# A helical minibinder against vitelline membrane outer layer protein 1 homolog

The binder covers a surface of vitelline membrane outer layer protein 1 homolog made of strands and their neighbouring loops, where charged side chains lie among aromatic and aliphatic ones. The 92-residue minibinder meets it with two helices. Structures and binding outcomes alike are computed from a model of the interface, not measured.

Target sequence: MGPSASTALLLTISCCMWSTEPQQFSSVLSVPNGGSWGEWGPASFCSYGYANGFSLKVEKEQVLGDNTAVNGIRLYCNDSTEIESRVGPWGTWTRKRLCPGGYLVTFSLRVEPHQKMLDDTAVNNIGFKCSGGANLIGFGTKWGKFGPWSDSCSIGICGMKTRVEDAQGISDDTALNDVLFYCC

Starting binder sequence: QQQDAEEQRQRQLQQEQDQIYAQKRQVRARIRANNAQALQQDLANGAGDLQGEQAYQQLQARVARYEKKQAPLFAQRDRLYDREDRVFMQLN

Predicted structure:
């Protein structure tokens, strides 16, 4: 096995290893009103398609009705994959919201603006525009205000990552704080 | 002409969204004030370690009174939430 054969093998292995990297994306969507608490999860992508729907993980409204939060986002891709990034441990998944036509192309977060220290910022809902023209609103919670729309994908959203503050110990303080969506 | 009218409609929708949020903040402040008042009353009454059937019935009565006080505020919140969703569906 001379140097030429070893070099050719390393190049072949390197090509195969790099061909298993995450799907390419053309841009990243963000909004200015997300929170800065918690940790980003991994980017997650549709296998080869685009998202045409979503659901939310929502903690049931407590008796006091004062605070609730979204704990996760799930995207439904037209290639039969369902994708998640970081998801908090509490709550249940809502029904799907599906584009009647096209793919998800832009989003807006409903967020309670900076207030007191406890439950200071959390995502309470999300809205999307579909490339077919429809707007979707999630089955989130009731406080906060929708912020500005993000930029729009040319074709569709194909991936995401989420920022979630995980619970530590006694408190039930997990909450989705922010999200990035990827265009393909 | 048509573009100017649509821009004005969108501006009015944004103004309505801001007004709805301001009203939701007022309702939330009232709910929070009532929550704080209820907590203060529980601390003053020593309600932390209740036992037995009579203590359970007293706790249920306090919860019922609290919920009756808050019910119109929750209803107002829900109406504002529904208005907000209708406005959001029309924003470009």
């Amino acid at each position: 096995m001379g140097p030429s054969a070893s070099t050719a093998l390393l190049l072949t292995i390197s090509c195969c290893m790099w061909s298993t990297e995450p799907q390419q994306f053309s841009s990243v969507l963000s909004v200015p009103n997300g929170g800065s608490w918690g940790e980003w999860g991994p980017a997650s992508f549709c296998s080869y398609g685009y998202a045409n729907g979503f659901s939310l993980k929502v903690e049931k409204e407590q008796v006091l009705g004062d605070n609730t939060a979204v704990n996760g986002i799930r995207l439904y891709c037209n290639d039969s994959t369902e994708i998640e990034s970081r998801v908090g441990p509490w709550g249940t998944w809502t029904r799907k919201r599906l584009c009647p036509g096209g793919y998800l192309v832009t989003f807006s977060l409903r967020v309670e603006p900076h207030q007191k220290m406890l439950d200071d910022t959390a995502v309470n809902n999300i809205g999307f525009k579909c490339s077919g023209g429809a707007n979707l609103i999630g089955f989130g919670t009731k406080w906060g205000k929708f912020g500005p729309w993000s930029d729009s994908c040319s074709i569709g959203i194909c991936g995401m990552k989420t920022r979630v503050e995980d619970a530590q110990g006694i408190s039930d303080d997990t909450a989705l704080n922010d999200v990035l969506f990827y265009c393909c | 002409q048509q573009q100017d009218a649509e821009e004005q409609r969108q501006r009015q929708l944004q103004q309505e969204q801001d007004q709805i949020y301001a009203q939701k903040r007022q309702v939330r402040a009232r709910i929070r004030a009532n929550n704080a008042q209820a907590l203060q009353q529980d601390l003053a009454n020593g309600a932390g370690d209740l036992q037995g059937e009579q203590a359970y019935q007293q706790l249920q009565a306090r919860v019922a009174r609290y919920e009756k006080k808050q019910a119109p505020l929750f209803a107002q919140r829900d109406r504002l939430y529904d208005r907000e969703d209708r406005v959001f569906m029309q924003l470009n």

Each mutant is made from, and compared with, the best design so far. Its replacements are carried forward only if predicted binding improves.

## The hydrophobic patch and the loops

The first mutant, F88->L, shrinks a second-helix side chain that rests on target S108, G127, I137, F146 and W149. Set against the starting design, it is predicted to be a weaker binder. No reliable pose emerges, but leucine may, in this setting, cover the patch less fully than the ring.

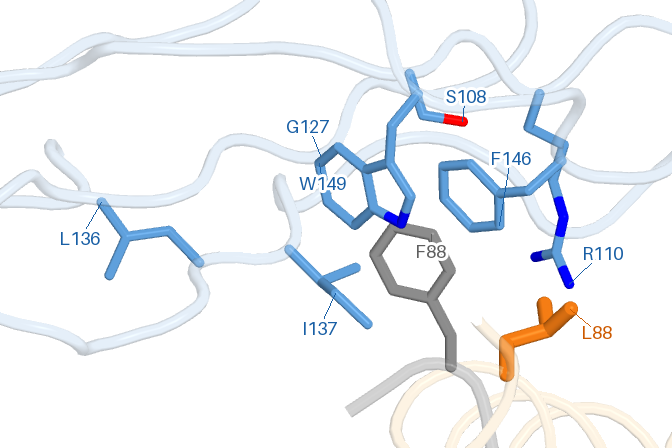
F88->L, with the old side chain gray, the new one orange and target residues, including I137, F146 and W149, blue. Here and below, any dashes link polar atoms that lie close in one sampled model; the discussion ignores those that don't recur across predictions.

K24->M replaces a first-helix lysine that hydrogen bonds to the backbone of target K142 and G144, lies against W143 and sits near the like-charged R110. The binder bearing it is expected to engage the target less tightly. Its placement is uncertain, though losing the amine that donates those bonds is a plausible cause.

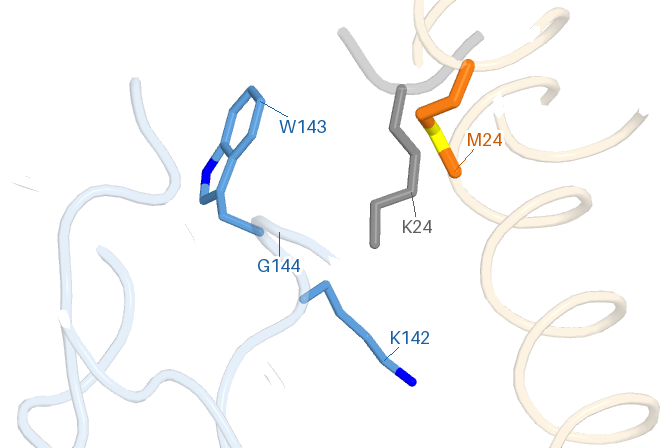
K24->M beside target K142, W143 and G144.

N35->R alters a first-helix residue touching target L64. Following this replacement, the target is predicted to be bound about as well as before, and N35 stays. The arginine forms a salt bridge with target D66, while binder R77 loses its hydrogen bond to the backbone of target G65, so gain and loss may cancel.

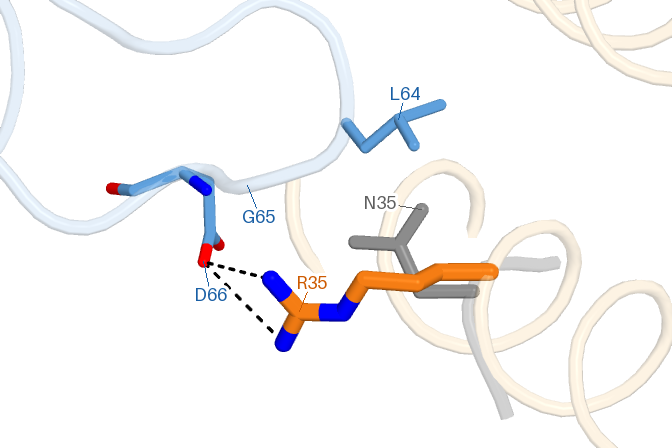
N35->R near target L64, G65 and D66.

K24->L removes the lysine's backbone-bonding amine, and the accompanying M89->H changes a second-helix residue lying on target N135 and I137. This mutant is computed to be a far weaker binder than the best design so far. It has no dependable pose, and the loss cannot be divided between the replacements.

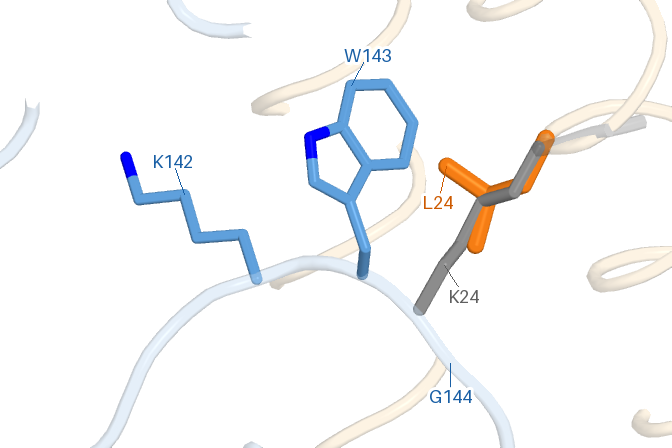
K24->L, laid onto the earlier design's pose, beside target K142, W143 and G144.

Next, K24->I is paired with Y21->F, at a first-helix tyrosine that hydrogen bonds to target E112 and contacts P113, G144 and K145. The binder is modelled as engaging the target less tightly. Its contacts are unresolved, but neither new side chain can hydrogen bond, so either could contribute.

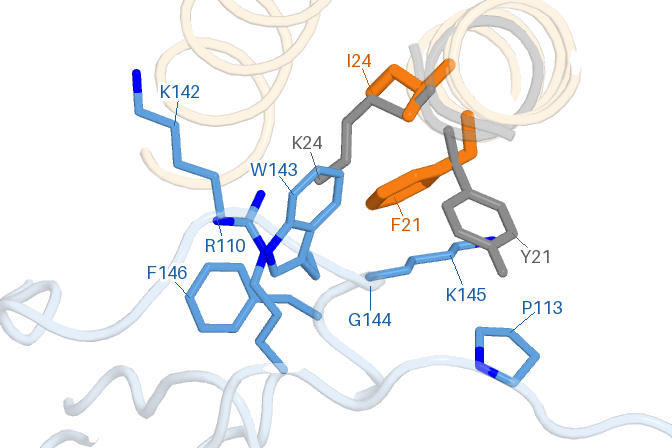
Y21->F and K24->I among target R110, P113, W143, G144 and K145.

## Charged contacts around target R110 and E112

E84->L removes a second-helix salt bridge to target R110, while M89->H again replaces the methionine on target N135 and I137. Following these replacements, the target is expected to be bound far worse. The model cannot place this mutant with confidence; a lost charge pair and a polar ring beside the target's isoleucine are both possible costs.

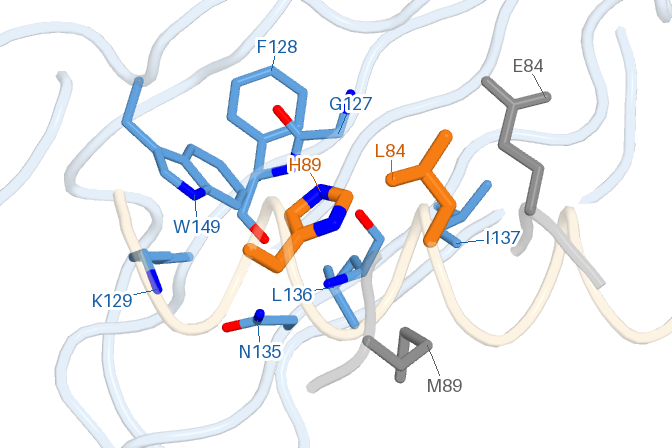
E84->L and M89->H, laid onto the earlier design's pose, with target K129, N135, I137 and W149.

Combining K24->L with E84->L gives up both the lysine's backbone bonds and the glutamate's salt bridge. The mutant is predicted to be a weaker binder, and its pose is again uncertain. It loses less than either mutant containing M89->H, which suggests that the histidine is costly, although it is never tested alone.

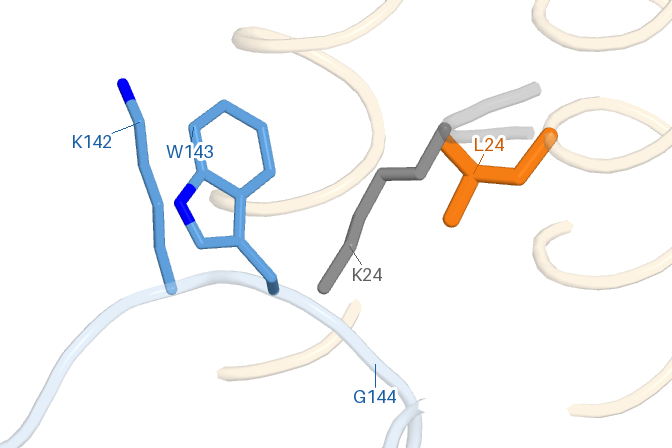
K24->L next to target K142, W143 and G144.

Y21->F with E84->K deletes the hydroxyl bonded to target E112 and reverses the charge facing target R110. The binder bearing both is computed to engage the target far less tightly. Repulsion between the new lysine and that arginine may contribute, but there is no trustworthy pose to confirm it.

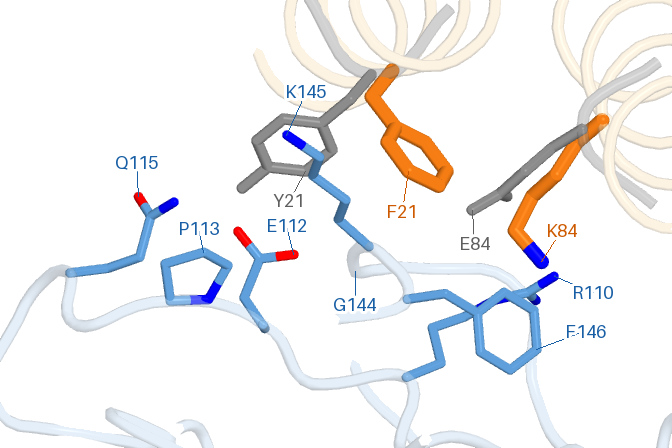
Y21->F and E84->K, laid onto the earlier design's pose, near target R110, E112 and K145.

R28->L and R77->Q replace an arginine on each helix, both resting on target W143. Binder R28 pairs with target E112 and bonds to the D66 backbone; binder R77 pairs with target E61 and bonds to the G65 backbone. Following these replacements, the target is predicted to be bound worse. The new geometry is unsettled, but neutral side chains presumably serve these acidic partners less well.

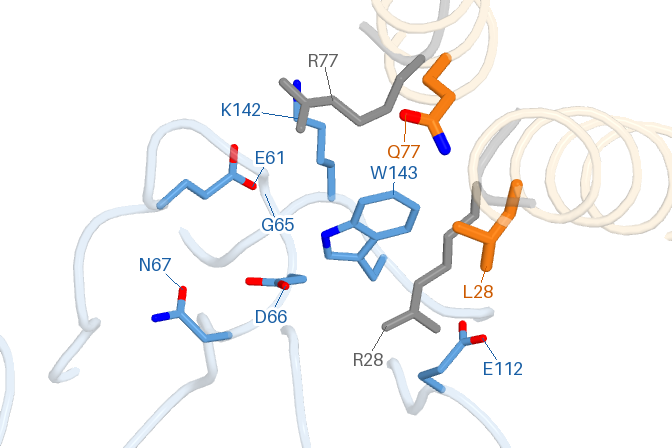
R28->L and R77->Q with target E61, D66, E112 and W143.

K24->E puts a negative charge in place of the backbone-bonding lysine near target R110. Set against the best design so far, still the starting one, this mutant is a weaker binder in the prediction. No clear pose results. Since methionine and glutamate both fall short, donating hydrogen bonds to the loop probably matters more than relieving repulsion from the target's arginine.

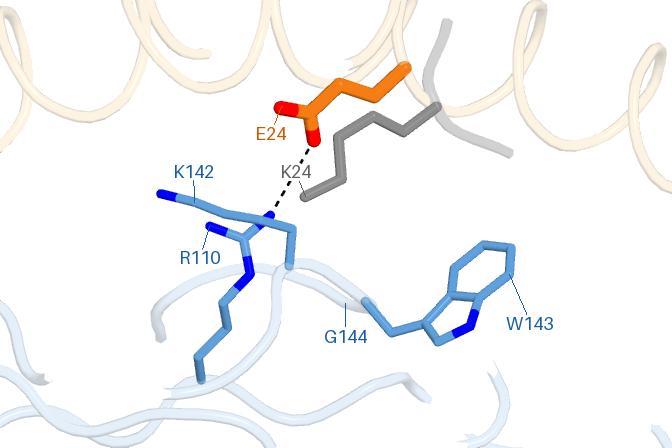
K24->E beside target R110, K142, W143 and G144.

## The second helix and its surroundings

Y66->L shrinks a second-helix residue lying on target L64, and L91->M changes a residue in the binder's terminal loop that only grazes target K129, N135 and W149. The binder bearing both is predicted to engage the target far more tightly, and becomes the best design so far. Binder L66 scarcely reaches target L64, while M91 makes a backbone hydrogen bond to target N135. Binder Y21 also settles against target E112, while binder K24, N35 and R77 give up some contact. These shifts do not readily explain so large a gain, and neither replacement can be credited alone.

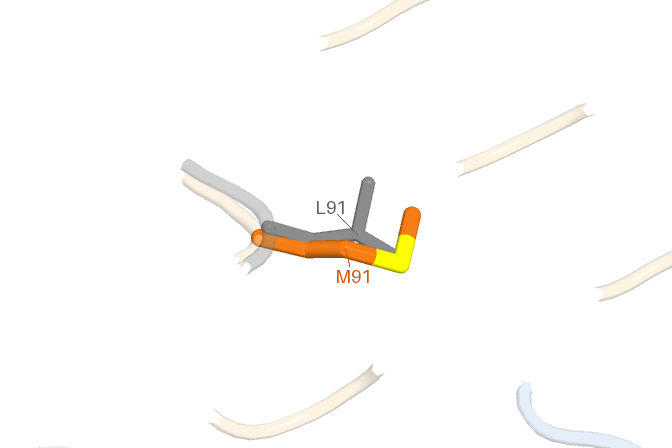
L91->M, with no target residue close enough to be drawn.

D78->E lengthens a second-helix side chain that forms a salt bridge with target K142. Following it, the target is expected to be bound worse. The glutamate keeps the bridge and also leans on that lysine, while binder Y21 loses its packing against target E112. Other contacts are gained, so the cause is unclear.

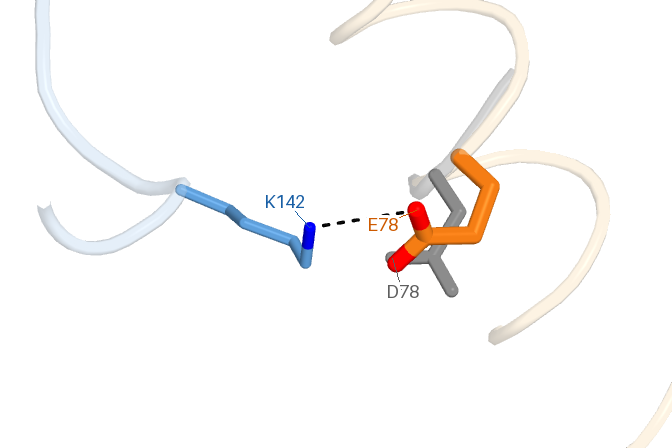
D78->E beside target K142.

R28->L removes the arginine contacting target D66, E112 and W143, and N92->M changes the binder's last residue, which has a backbone hydrogen bond to target W149. This mutant is modelled as a far weaker binder, with no reliable placement. Both mutants containing R28->L lose ground, which points to the arginine without isolating it.

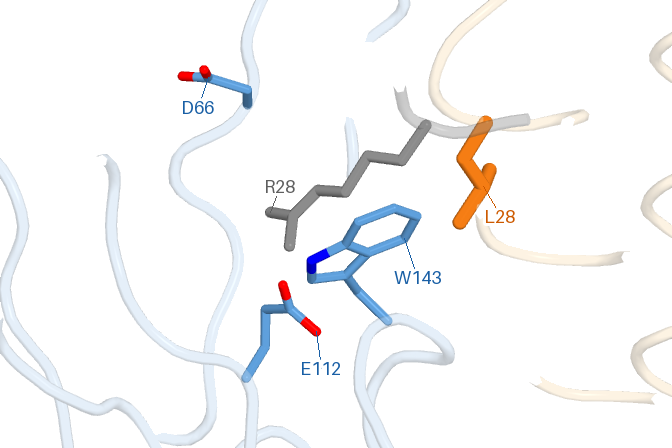
R28->L near target D66, E112 and W143.

K24->L, again removing the bonds to the backbone of target K142 and G144, is joined by F74->W, which enlarges a second-helix ring in only marginal contact with target E61, V63, L64, G65 and W143. The binder is predicted to engage the target far less tightly. Its pose is undetermined; the bulkier ring may compound the loss of the lysine.

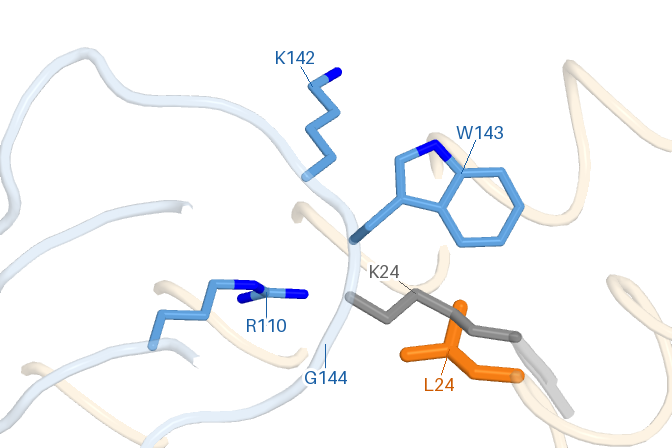
K24->L with target R110, K142, W143 and G144.

Y81->A trims to a methyl group a second-helix tyrosine lying against target R110 and K142. Following this replacement, the target is computed to be bound far better, and the alanine is carried forward. It still touches target K142. Binder R32 gains a salt bridge to target D120, and binder F74 and E84 now meet target E61 and K145, respectively, although the bridge from binder D78 is among the contacts lost. Such widespread changes suggest that removing the ring lets the helices seat more comfortably.

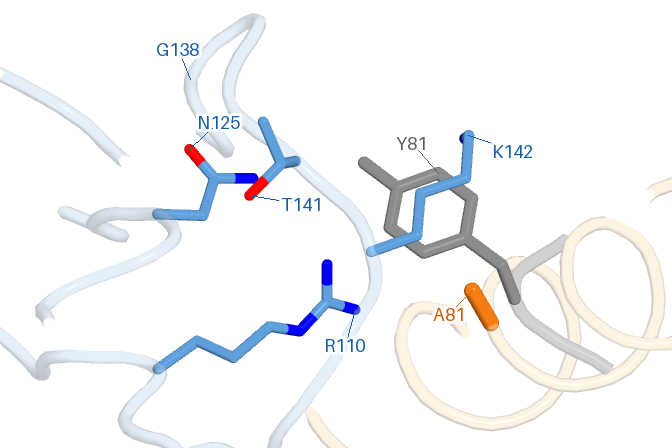
Y81->A near target R110, T141 and K142.

## Contacts at target W143 and W149

V27->I enlarges a first-helix residue that just brushes target W143, and F88->L replaces the ring now resting on target S108, F146 and W149. Set against the best design so far, this mutant is predicted to be a stronger binder, and both replacements are kept. Binder L88 retains those partners and adds a backbone hydrogen bond to target W149. Binder I27 remains peripheral, though nearby K24 regains contact with target W143. F88->L alone lowers predicted binding in the starting design, so either the isoleucine compensates or the intervening replacements have changed what suits position 88.

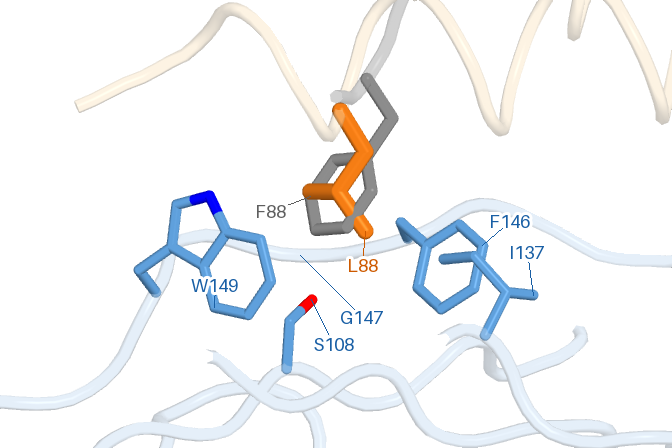
F88->L beside target S108, F146 and W149.

L66->V and L88->I put beta-branched side chains in place of two binder leucines, the first hardly reaching target V63 and L64, the second lying on target S108, F146 and W149. The binder bearing them is expected to engage the target about as tightly as the best design so far, so neither is kept. The valine makes closer contact with target V63 and L64, while the isoleucine keeps target F146 and W149 but loses S108. These small differences may offset each other.

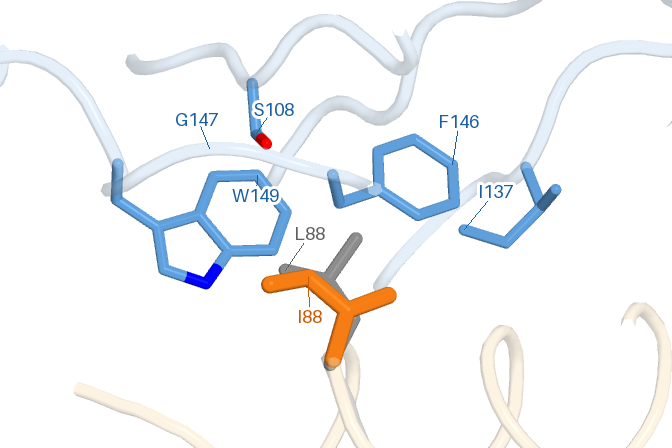
L88->I with target S108, I137, F146 and W149.

## The interface as a whole

The best design overall carries V27->I, Y66->L, Y81->A, F88->L and L91->M, and is predicted to bind far better than the starting design.

Final binder sequence: QQQDAEEQRQRQLQQEQDQIYAQKRQIRARIRANNAQALQQDLANGAGDLQGEQAYQQLQARVARLEKKQAPLFAQRDRLADREDRVLMQMN

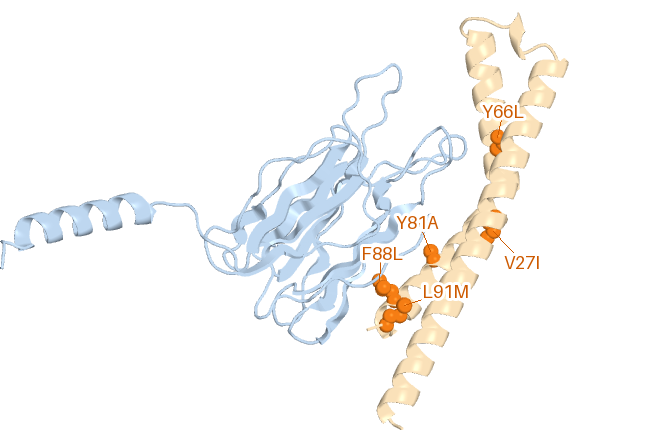
The final complex, with the target pale blue, the binder pale orange and side chains that differ from the start as orange spheres.

On the first helix, the predictions favor side chains that donate hydrogen bonds. The clearest case is lysine at 24, which reaches the backbone of target K142 and G144. Tyrosine at 21 and arginine at 28, both addressing target E112, also appear worth keeping, although they are only replaced in double mutants. The same caution applies on the second helix to arginine at 77 facing target E61, glutamate at 84 facing target R110, and methionine at 89 on target I137.

Elsewhere the predictions favor modest bulk. Alanine is strongly preferred to tyrosine at binder position 81. Position 88 suits a hydrophobic side chain against target F146 and W149, with the best size possibly depending on the rest of the design. An aliphatic residue at 66 is favored together with methionine at 91.

The predictions argue against hydrophobic or acidic replacements at binder position 24, lengthening the aspartate at 78 and, less directly, placing histidine at 89 or removing the charges at 28, 77 and 84. An added salt bridge, as at 35, does not by itself ensure stronger predicted binding.